Student: What surface does this nanobody cover on its target, a bacterial polymerase nucleotidyl transferase domain-containing protein?

Target: MALSKDEVIRIANAFLETIRDKQNVRQAYLFGSFAKGTAKPYGDVDLAIVLASSDSSEESPFDESFRIFHEAQEYNSLLEVVCFRQEEFDQDGGAIVKKIKQEGIRLI

Starting nanobody: QVQLVESGGGLVQAEGSLRLSCLVSGDVTDPYMMGWYRQAPGKQREFVARIIRGDRIYYADSVRGRFTISKDNSKKTLYLQMGSLQPEDTAVYYCRLLSGDSYWGQGTQVTVSS

Here is the predicted structure of the unmutated complex.
Amino acid sequence: MALSKDEVIRIANAFLETIRDKQNVRQAYLFGSFAKGTAKPYGDVDLAIVLASSDSSEESPFDESFRIFHEAQEYNSLLEVVCFRQEEFDQDGGAIVKKIKQEGIRLI
Amino acid sequence: QVQLVESGGGLVQAEGSLRLSCLVSGDVTDPYMMGWYRQAPGKQREFVARIIRGDRIYYADSVRGRFTISKDNSKKTLYLQMGSLQPEDTAVYYCRLLSGDSYWGQGTQVTVSS
């Protein structure tokens, strides 16, 4: 059974509140089938998180991205997080970033 | 239309090996992520492995060192080589592709007997 868009937004916002003070989150978007209003067979909530530039921490951007993904999965297994650095999101994020900017729902 | 078709599942003894394949048909522009997930009966789907941008590989802790994800772009196929299989690896394995839109396969059953 697919969740409503409003329920998905509430789940995403609730997770974002758990990490906002601990992480350098600059922007966040709901995207994918829930952003477009279509059901998914496996009920995933696709959440894009834009993080501060890479020189802000001793942790590599890849380790930070995977840690946030892991935390989201522990919080609610429906949350499928992808992370981008700010400069990647602004300059050269490829087709996925274009789609997020075009169709995503901005949460932060 | 983009479709993902998994194959290679089956019954295998503990400590055995299997190689799963996921054939991507249709046109996919600039895939961001391809990955494997699994769902055992009565459990929530769990992450197994993913490739980001074709070169960044992540594994769930439970499979690290035993499973290897790879892809062959010329064959449009994603692979999961599974070694040292244990009964707790029993699940339906799903292939996923994220390019802006998300696509899932129908799954392939892996059963590991003790």

Tutor: It covers helices, strands and loops where phenylalanines and aliphatic side chains lie among charged ones. Every structure and outcome here comes from prediction, not measurement. Numbering is sequential along each chain, not an antibody scheme.

Student: Do Tyr32Ser, Arg50Leu, Arg53Tyr and Ser99Ala make it a weaker binder?

Tutor: Yes, it is predicted to be far weaker. In the starting design, Tyr32 in CDR1 rests on target Val82, Phe84 and Ile96, while the two CDR2 arginines pair with target Glu80 and Glu88. Losing that ring and both charges could explain it, but the mutant cannot be placed reliably.

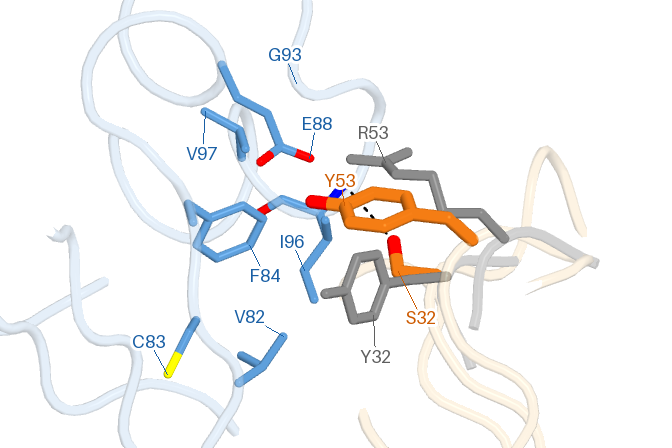
Arg53Tyr and Tyr32Ser near target Val82, Phe84 and Glu88, with old side chains gray, new ones orange and target residues blue. Throughout, dashed lines are the polar contacts of just the one model drawn; the text goes by what most predictions agree on, which may be fewer bonds.

Student: What's the likely effect of Met34Glu?

Tutor: Likely a gain in predicted binding, making this the current lead. Neither side chain at this CDR1 position touches the target steadily, so the effect seems indirect. Binder Ile52 and Arg53 now reach target Phe62, and binder Tyr58 hydrogen-bonds to the backbone of target Asp63, although binder Tyr32 leaves target Phe84.

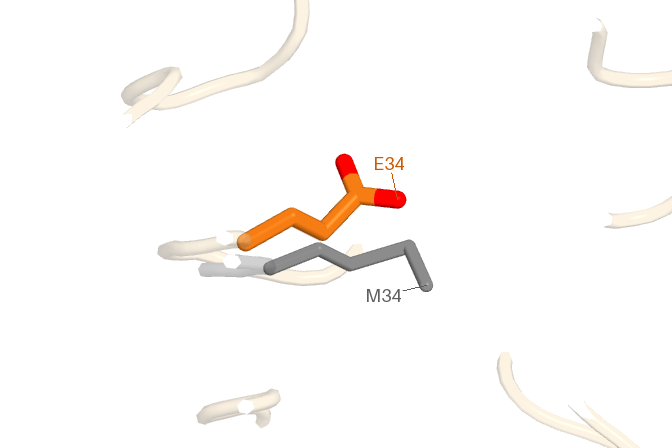
Met34Glu, with no target residue close enough to draw.

Student: Quick sanity check on Gly100Ala: gain, loss, or wash?

Tutor: A predicted wash, so it isn't kept. The CDR3 glycine only grazes the target, whereas alanine's methyl meets target Ala95 and Lys99, apparently too little to matter alone.

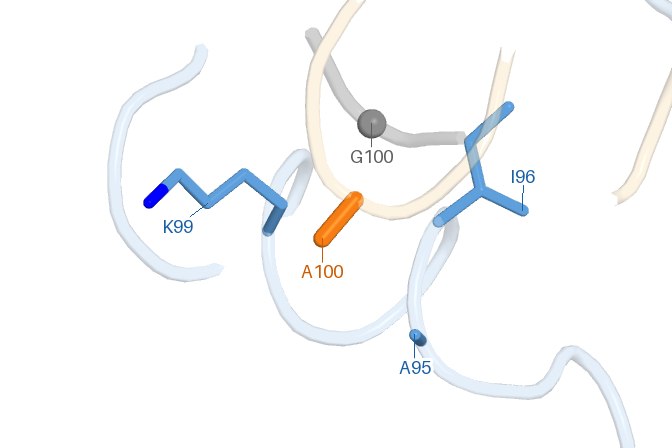
Gly100Ala beside target Ala95, Ile96 and Lys99.

Student: Would skipping the mutant with Ile52Leu, Arg53Lys, Leu98Phe and Asp101Trp mean missing a better binder?

Tutor: No, predicted binding declines sharply, with no dependable model of the complex. In the current lead, positions 52 and 53 touch target Phe62, Leu98 meets target Phe31 and Ile96, and Asp101 pairs with target Lys36 and Lys99. Bulky rings may crowd CDR3, and tryptophan cannot form those salt bridges.

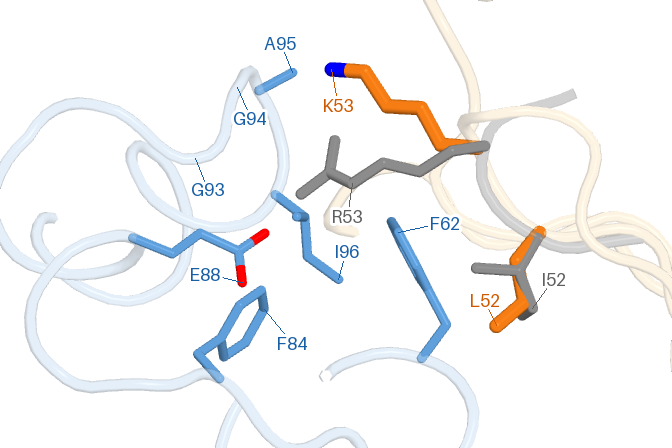
Arg53Lys and Ile52Leu laid onto the earlier pose, near target Phe62 and Glu88.

Student: Are Tyr32Asn, Arg50Tyr, Arg56Phe and Tyr58Val likely to be harmful?

Tutor: Yes, the prediction is a large loss, and the mutant's placement is uncertain. Binder Tyr58 in CDR2 lies against target Phe62, Asp63 and Phe66, hydrogen-bonding to the first two, and valine lacks its reach and hydroxyl. The binder also gives up its ring at 32 and two positive charges, so blame can't be assigned.

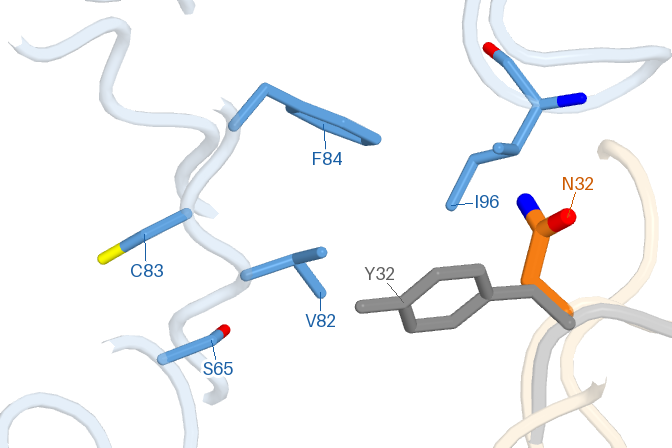
Tyr32Asn laid onto the earlier pose, near target Val82, Cys83 and Ile96.

Student: I wonder whether Thr29Phe, Pro31Ile, Ile52Val and Gly100Ala weaken binding.

Tutor: They are predicted to strengthen it, in fact, and all four join the current lead. Positions 29 and 31 make no lasting contact before or after, valine still touches target Phe62, and alanine meets target Ala95 and Lys99. Binder Asp30 also picks up packing and a hydrogen bond with target Ala95, perhaps because its new neighbours reshape CDR1.

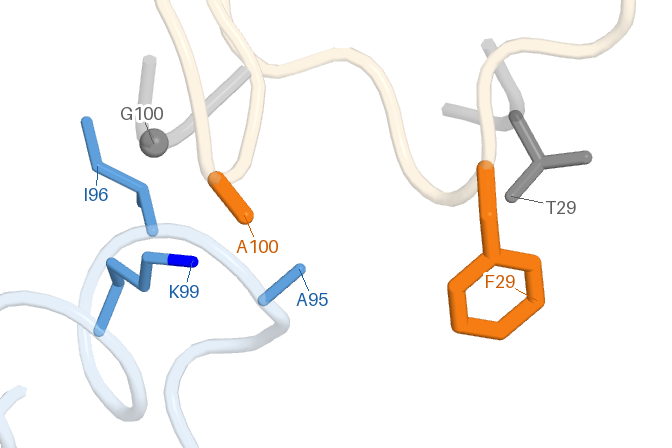
Gly100Ala and Thr29Phe, with target Ala95, Ile96 and Lys99.

Student: What should I expect from Ser99Val?

Tutor: No real difference in predicted binding, so serine stays. Either side chain at this CDR3 position merely brushes target Ile96, presumably leaving valine little to bury.

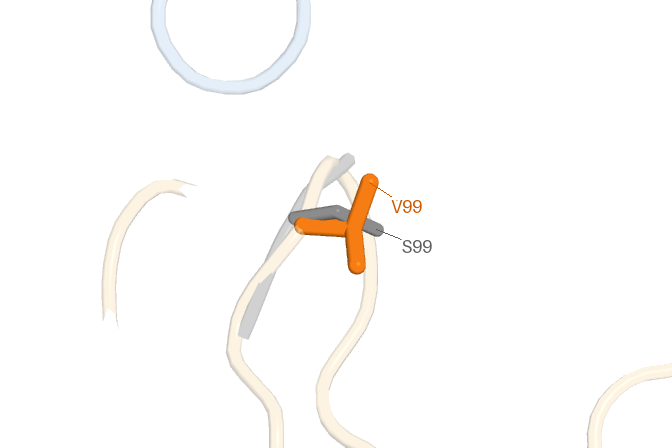
Ser99Val, with no target residue near enough to show.

Student: Asp30Arg, Arg53Tyr, Arg56Trp and Tyr59Trp: gain, loss, or wash?

Tutor: A large predicted loss, with no trustworthy arrangement to inspect. The current lead's Asp30 bonds to the backbone of target Ala95, both arginines touch target Phe62, and Arg53 pairs with target Glu88. Reversing one charge and replacing two others with rings plausibly disrupts these contacts.

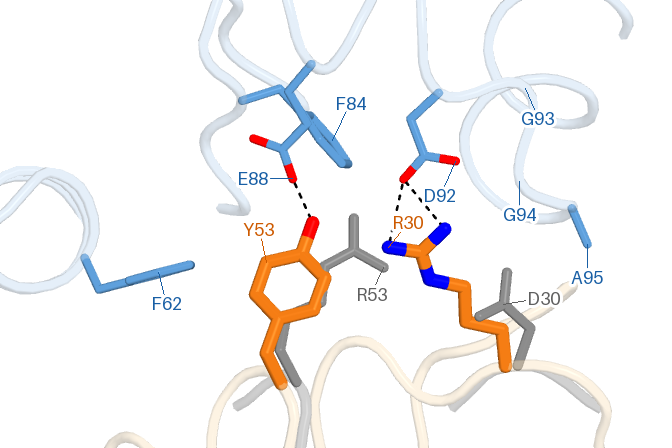
Arg53Tyr and Asp30Arg near target Phe62, Glu88 and Ala95.

Student: If I leave Asp101Ala off the panel, do I miss a better binder?

Tutor: No, computed binding falls steeply. This CDR3 aspartate forms salt bridges with target Lys36 and Lys99, while alanine holds nothing steadily, and binder Asp30, Gln44 and Val52 lose contacts too. As a lone change, it is good evidence that the two lysines favor an acidic partner.

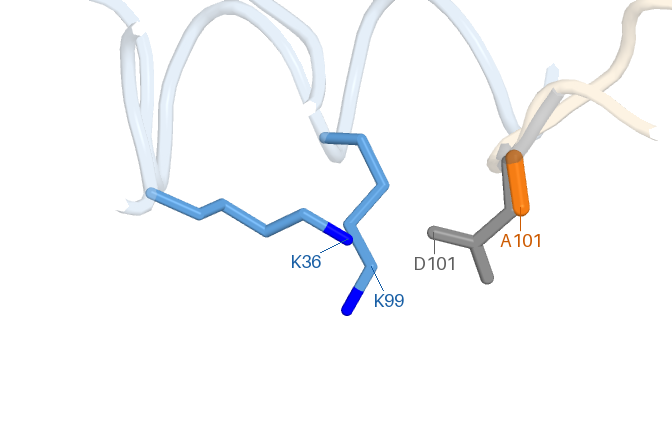
Asp101Ala opposite target Lys36 and Lys99.

Student: Is combining Asp30Thr, Arg53Lys, Ser99Asp and Asp101Gly likely to hurt?

Tutor: Yes, it is predicted to hurt badly. Positions 30 and 101 disengage, and lysine keeps the bridge to target Glu88 without arginine's contacts to target Phe62 and Gly93. The new Asp99 only skims target Ile96, so a nearby acid apparently can't stand in for binder Asp101.

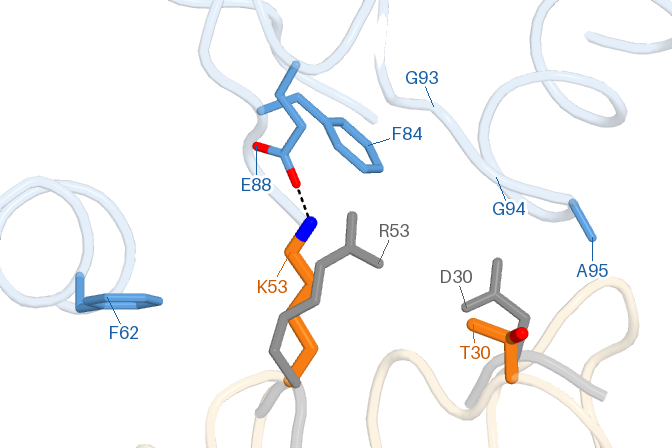
Arg53Lys and Asp30Thr near target Phe62, Glu88 and Ala95.

Student: Could you tell me whether Tyr32Lys makes a weaker binder?

Tutor: Yes, weaker as modelled. Tyrosine covers target Val82 and Ile96; lysine keeps only the latter and bonds to the backbone of target Gly93, which binder Arg53 releases. This hydrophobic patch seems to prefer a broad ring to a flexible, charged chain.

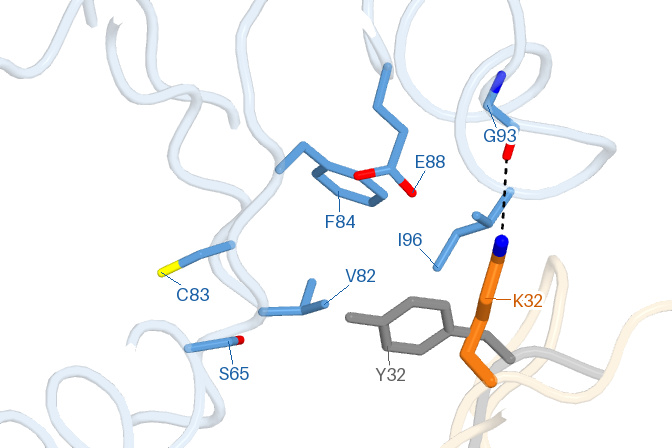
Tyr32Lys near target Val82, Gly93 and Ile96.

Student: What's the likely effect of Asp30Glu?

Tutor: Predicted binding stays about level, and aspartate is retained. Both acids touch target Ala95 and hydrogen-bond to its backbone, so the extra length appears tolerated.

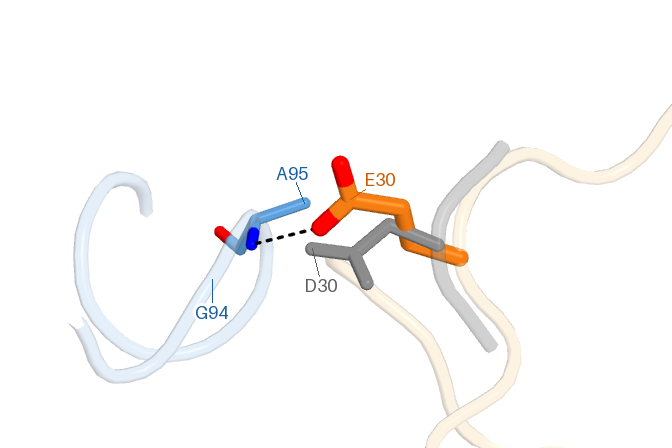
Asp30Glu beside target Gly94 and Ala95.

Student: A quick check on Asp30Glu, Val52Ile, Tyr59His and Ala100Thr: gain, loss, or wash?

Tutor: A computed loss. Positions 30 and 100 keep their partners and 59 stays marginal, but binder Ile52 and Arg53 come away from target Phe62, and binder Tyr58 loses its hydrogen bonds to target Asp63. A loosened CDR2 may be the cause.

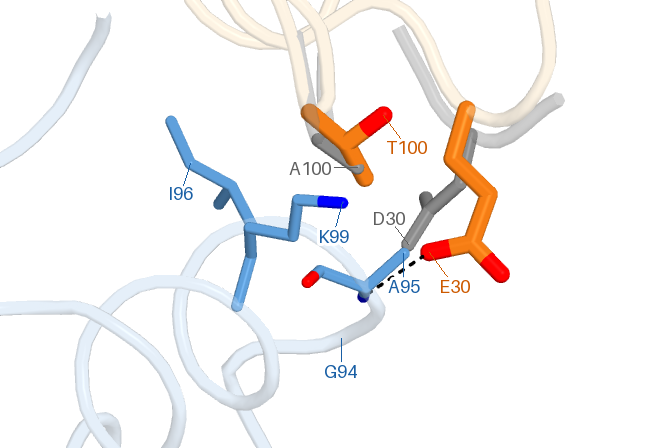
Ala100Thr and Asp30Glu near target Ala95, Ile96 and Lys99.

Student: Would dropping the Tyr32Lys, Arg53Gly, Tyr58Lys and Ala100Met mutant cost me a better binder?

Tutor: No, expected binding is far poorer. The new lysines do form salt bridges, with target Glu88 and Asp63 respectively. But glycine loses all of arginine's contacts, the hydrogen bonds at 58 vanish, and target Lys99 parts from binder positions 100 and 101. The new charge pairs evidently don't compensate.

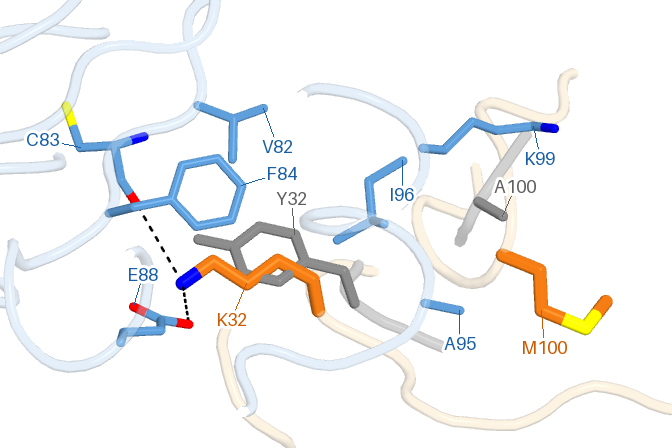
Tyr32Lys and Ala100Met near target Val82, Glu88, Ala95 and Lys99.

Student: Is Arg50Lys likely to be harmful?

Tutor: No, it is predicted to be neutral, and arginine stays. Arginine lies on target Phe69 and pairs with target Glu80, whereas lysine touches target Phe66 instead. That bridge may be dispensable because binder Tyr37 and Arg96 also engage the same glutamate.

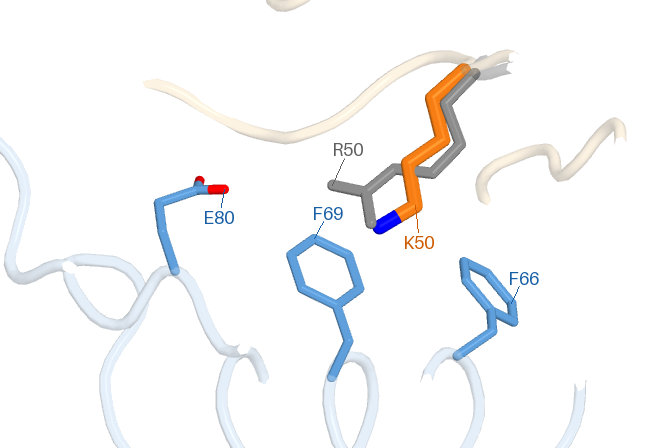
Arg50Lys near target Phe66, Phe69 and Glu80.

Student: Does Tyr59His weaken the binder?

Tutor: Yes, predicted binding is weaker. Both rings at this CDR2 position scarcely reach target Phe66, and framework Gln44 stops resting on target Ser77. The contacts don't really explain the loss.

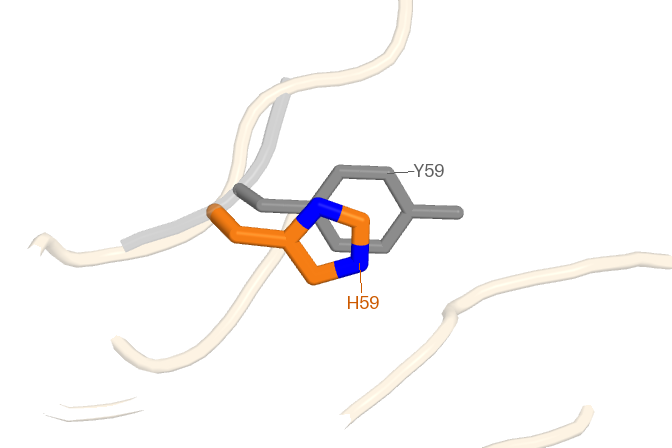
Tyr59His, with no target residue within drawing range.

Student: What are Phe29Leu, Arg50Leu, Arg53Lys and Tyr58Arg likely to do?

Tutor: They lower predicted binding. Position 29 stays out of contact, Leu50 keeps target Phe69 but not Glu80, and Lys53 lacks the bond to target Gly93. Binder Arg58 trades tyrosine's hydrogen bonds and some packing for a salt bridge with target Asp63, possibly a poor exchange.

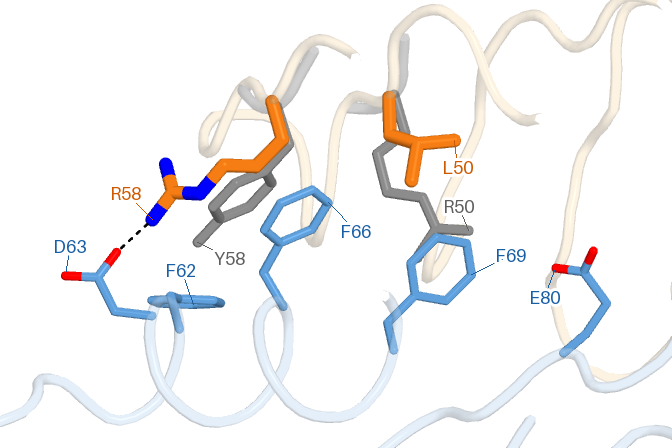
Tyr58Arg and Arg50Leu near target Asp63, Phe66, Phe69 and Glu80.

Student: Phe29Pro, Asp30Phe, Tyr32Asp and Arg50Glu: gain, loss, or wash?

Tutor: A predicted loss, with the nanobody sitting differently. Its Pro29 reaches target Phe62, Phe30 leaves target Ala95 for Ser65, Phe66 and Phe69, and Asp32 bonds to target Ser65 and Cys83. Binder Glu50 moves to target Ala95 and Ile96, where nearby target Asp92 may repel it.

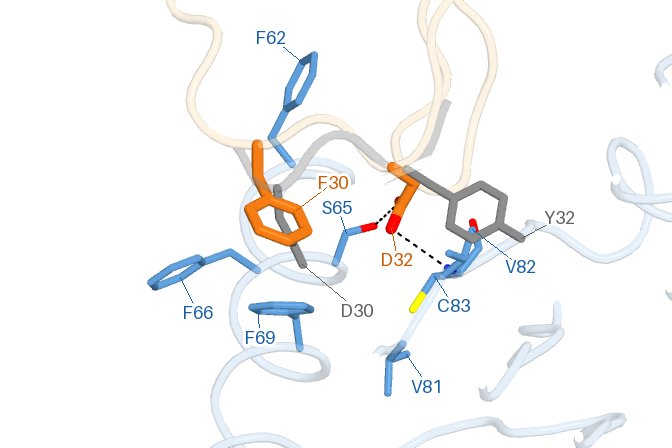
Tyr32Asp and Asp30Phe, with the old binder laid onto the new pose, near target Ser65, Phe66, Phe69 and Cys83.

Student: Which design comes out best overall?

Tutor: The one carrying Thr29Phe, Pro31Ile, Met34Glu, Ile52Val and Gly100Ala. It is predicted to bind far better than the start, with a confidently modelled interface.

Its sequence: QVQLVESGGGLVQAEGSLRLSCLVSGDVFDIYMEGWYRQAPGKQREFVARIVRGDRIYYADSVRGRFTISKDNSKKTLYLQMGSLQPEDTAVYYCRLLSADSYWGQGTQVTVSS

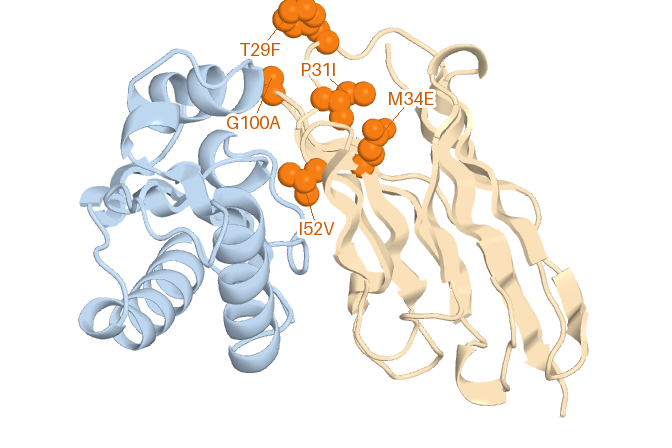
The whole final complex, target pale blue and binder pale orange, with side chains that differ from the start as orange spheres.

Student: So what does this target want from a binder?

Tutor: The predictions most clearly favor an acid at binder position 101, facing target Lys36 and Lys99, and tyrosine at 32, over target Val82 and Ile96. They also favor the binder's Arg53, reaching target Phe62, Glu88 and Gly93, and its Tyr58, against target Phe62, Asp63 and Phe66, though that evidence comes only from combined changes.

Position 30 accepts either acid, 50 arginine or lysine, and 99 serine or valine. Glutamate at 34 and tyrosine at 59 are preferred despite little contact. The predictions argue against removing the charge at 101, or swapping the interface tyrosines for charged side chains, even when new salt bridges appear.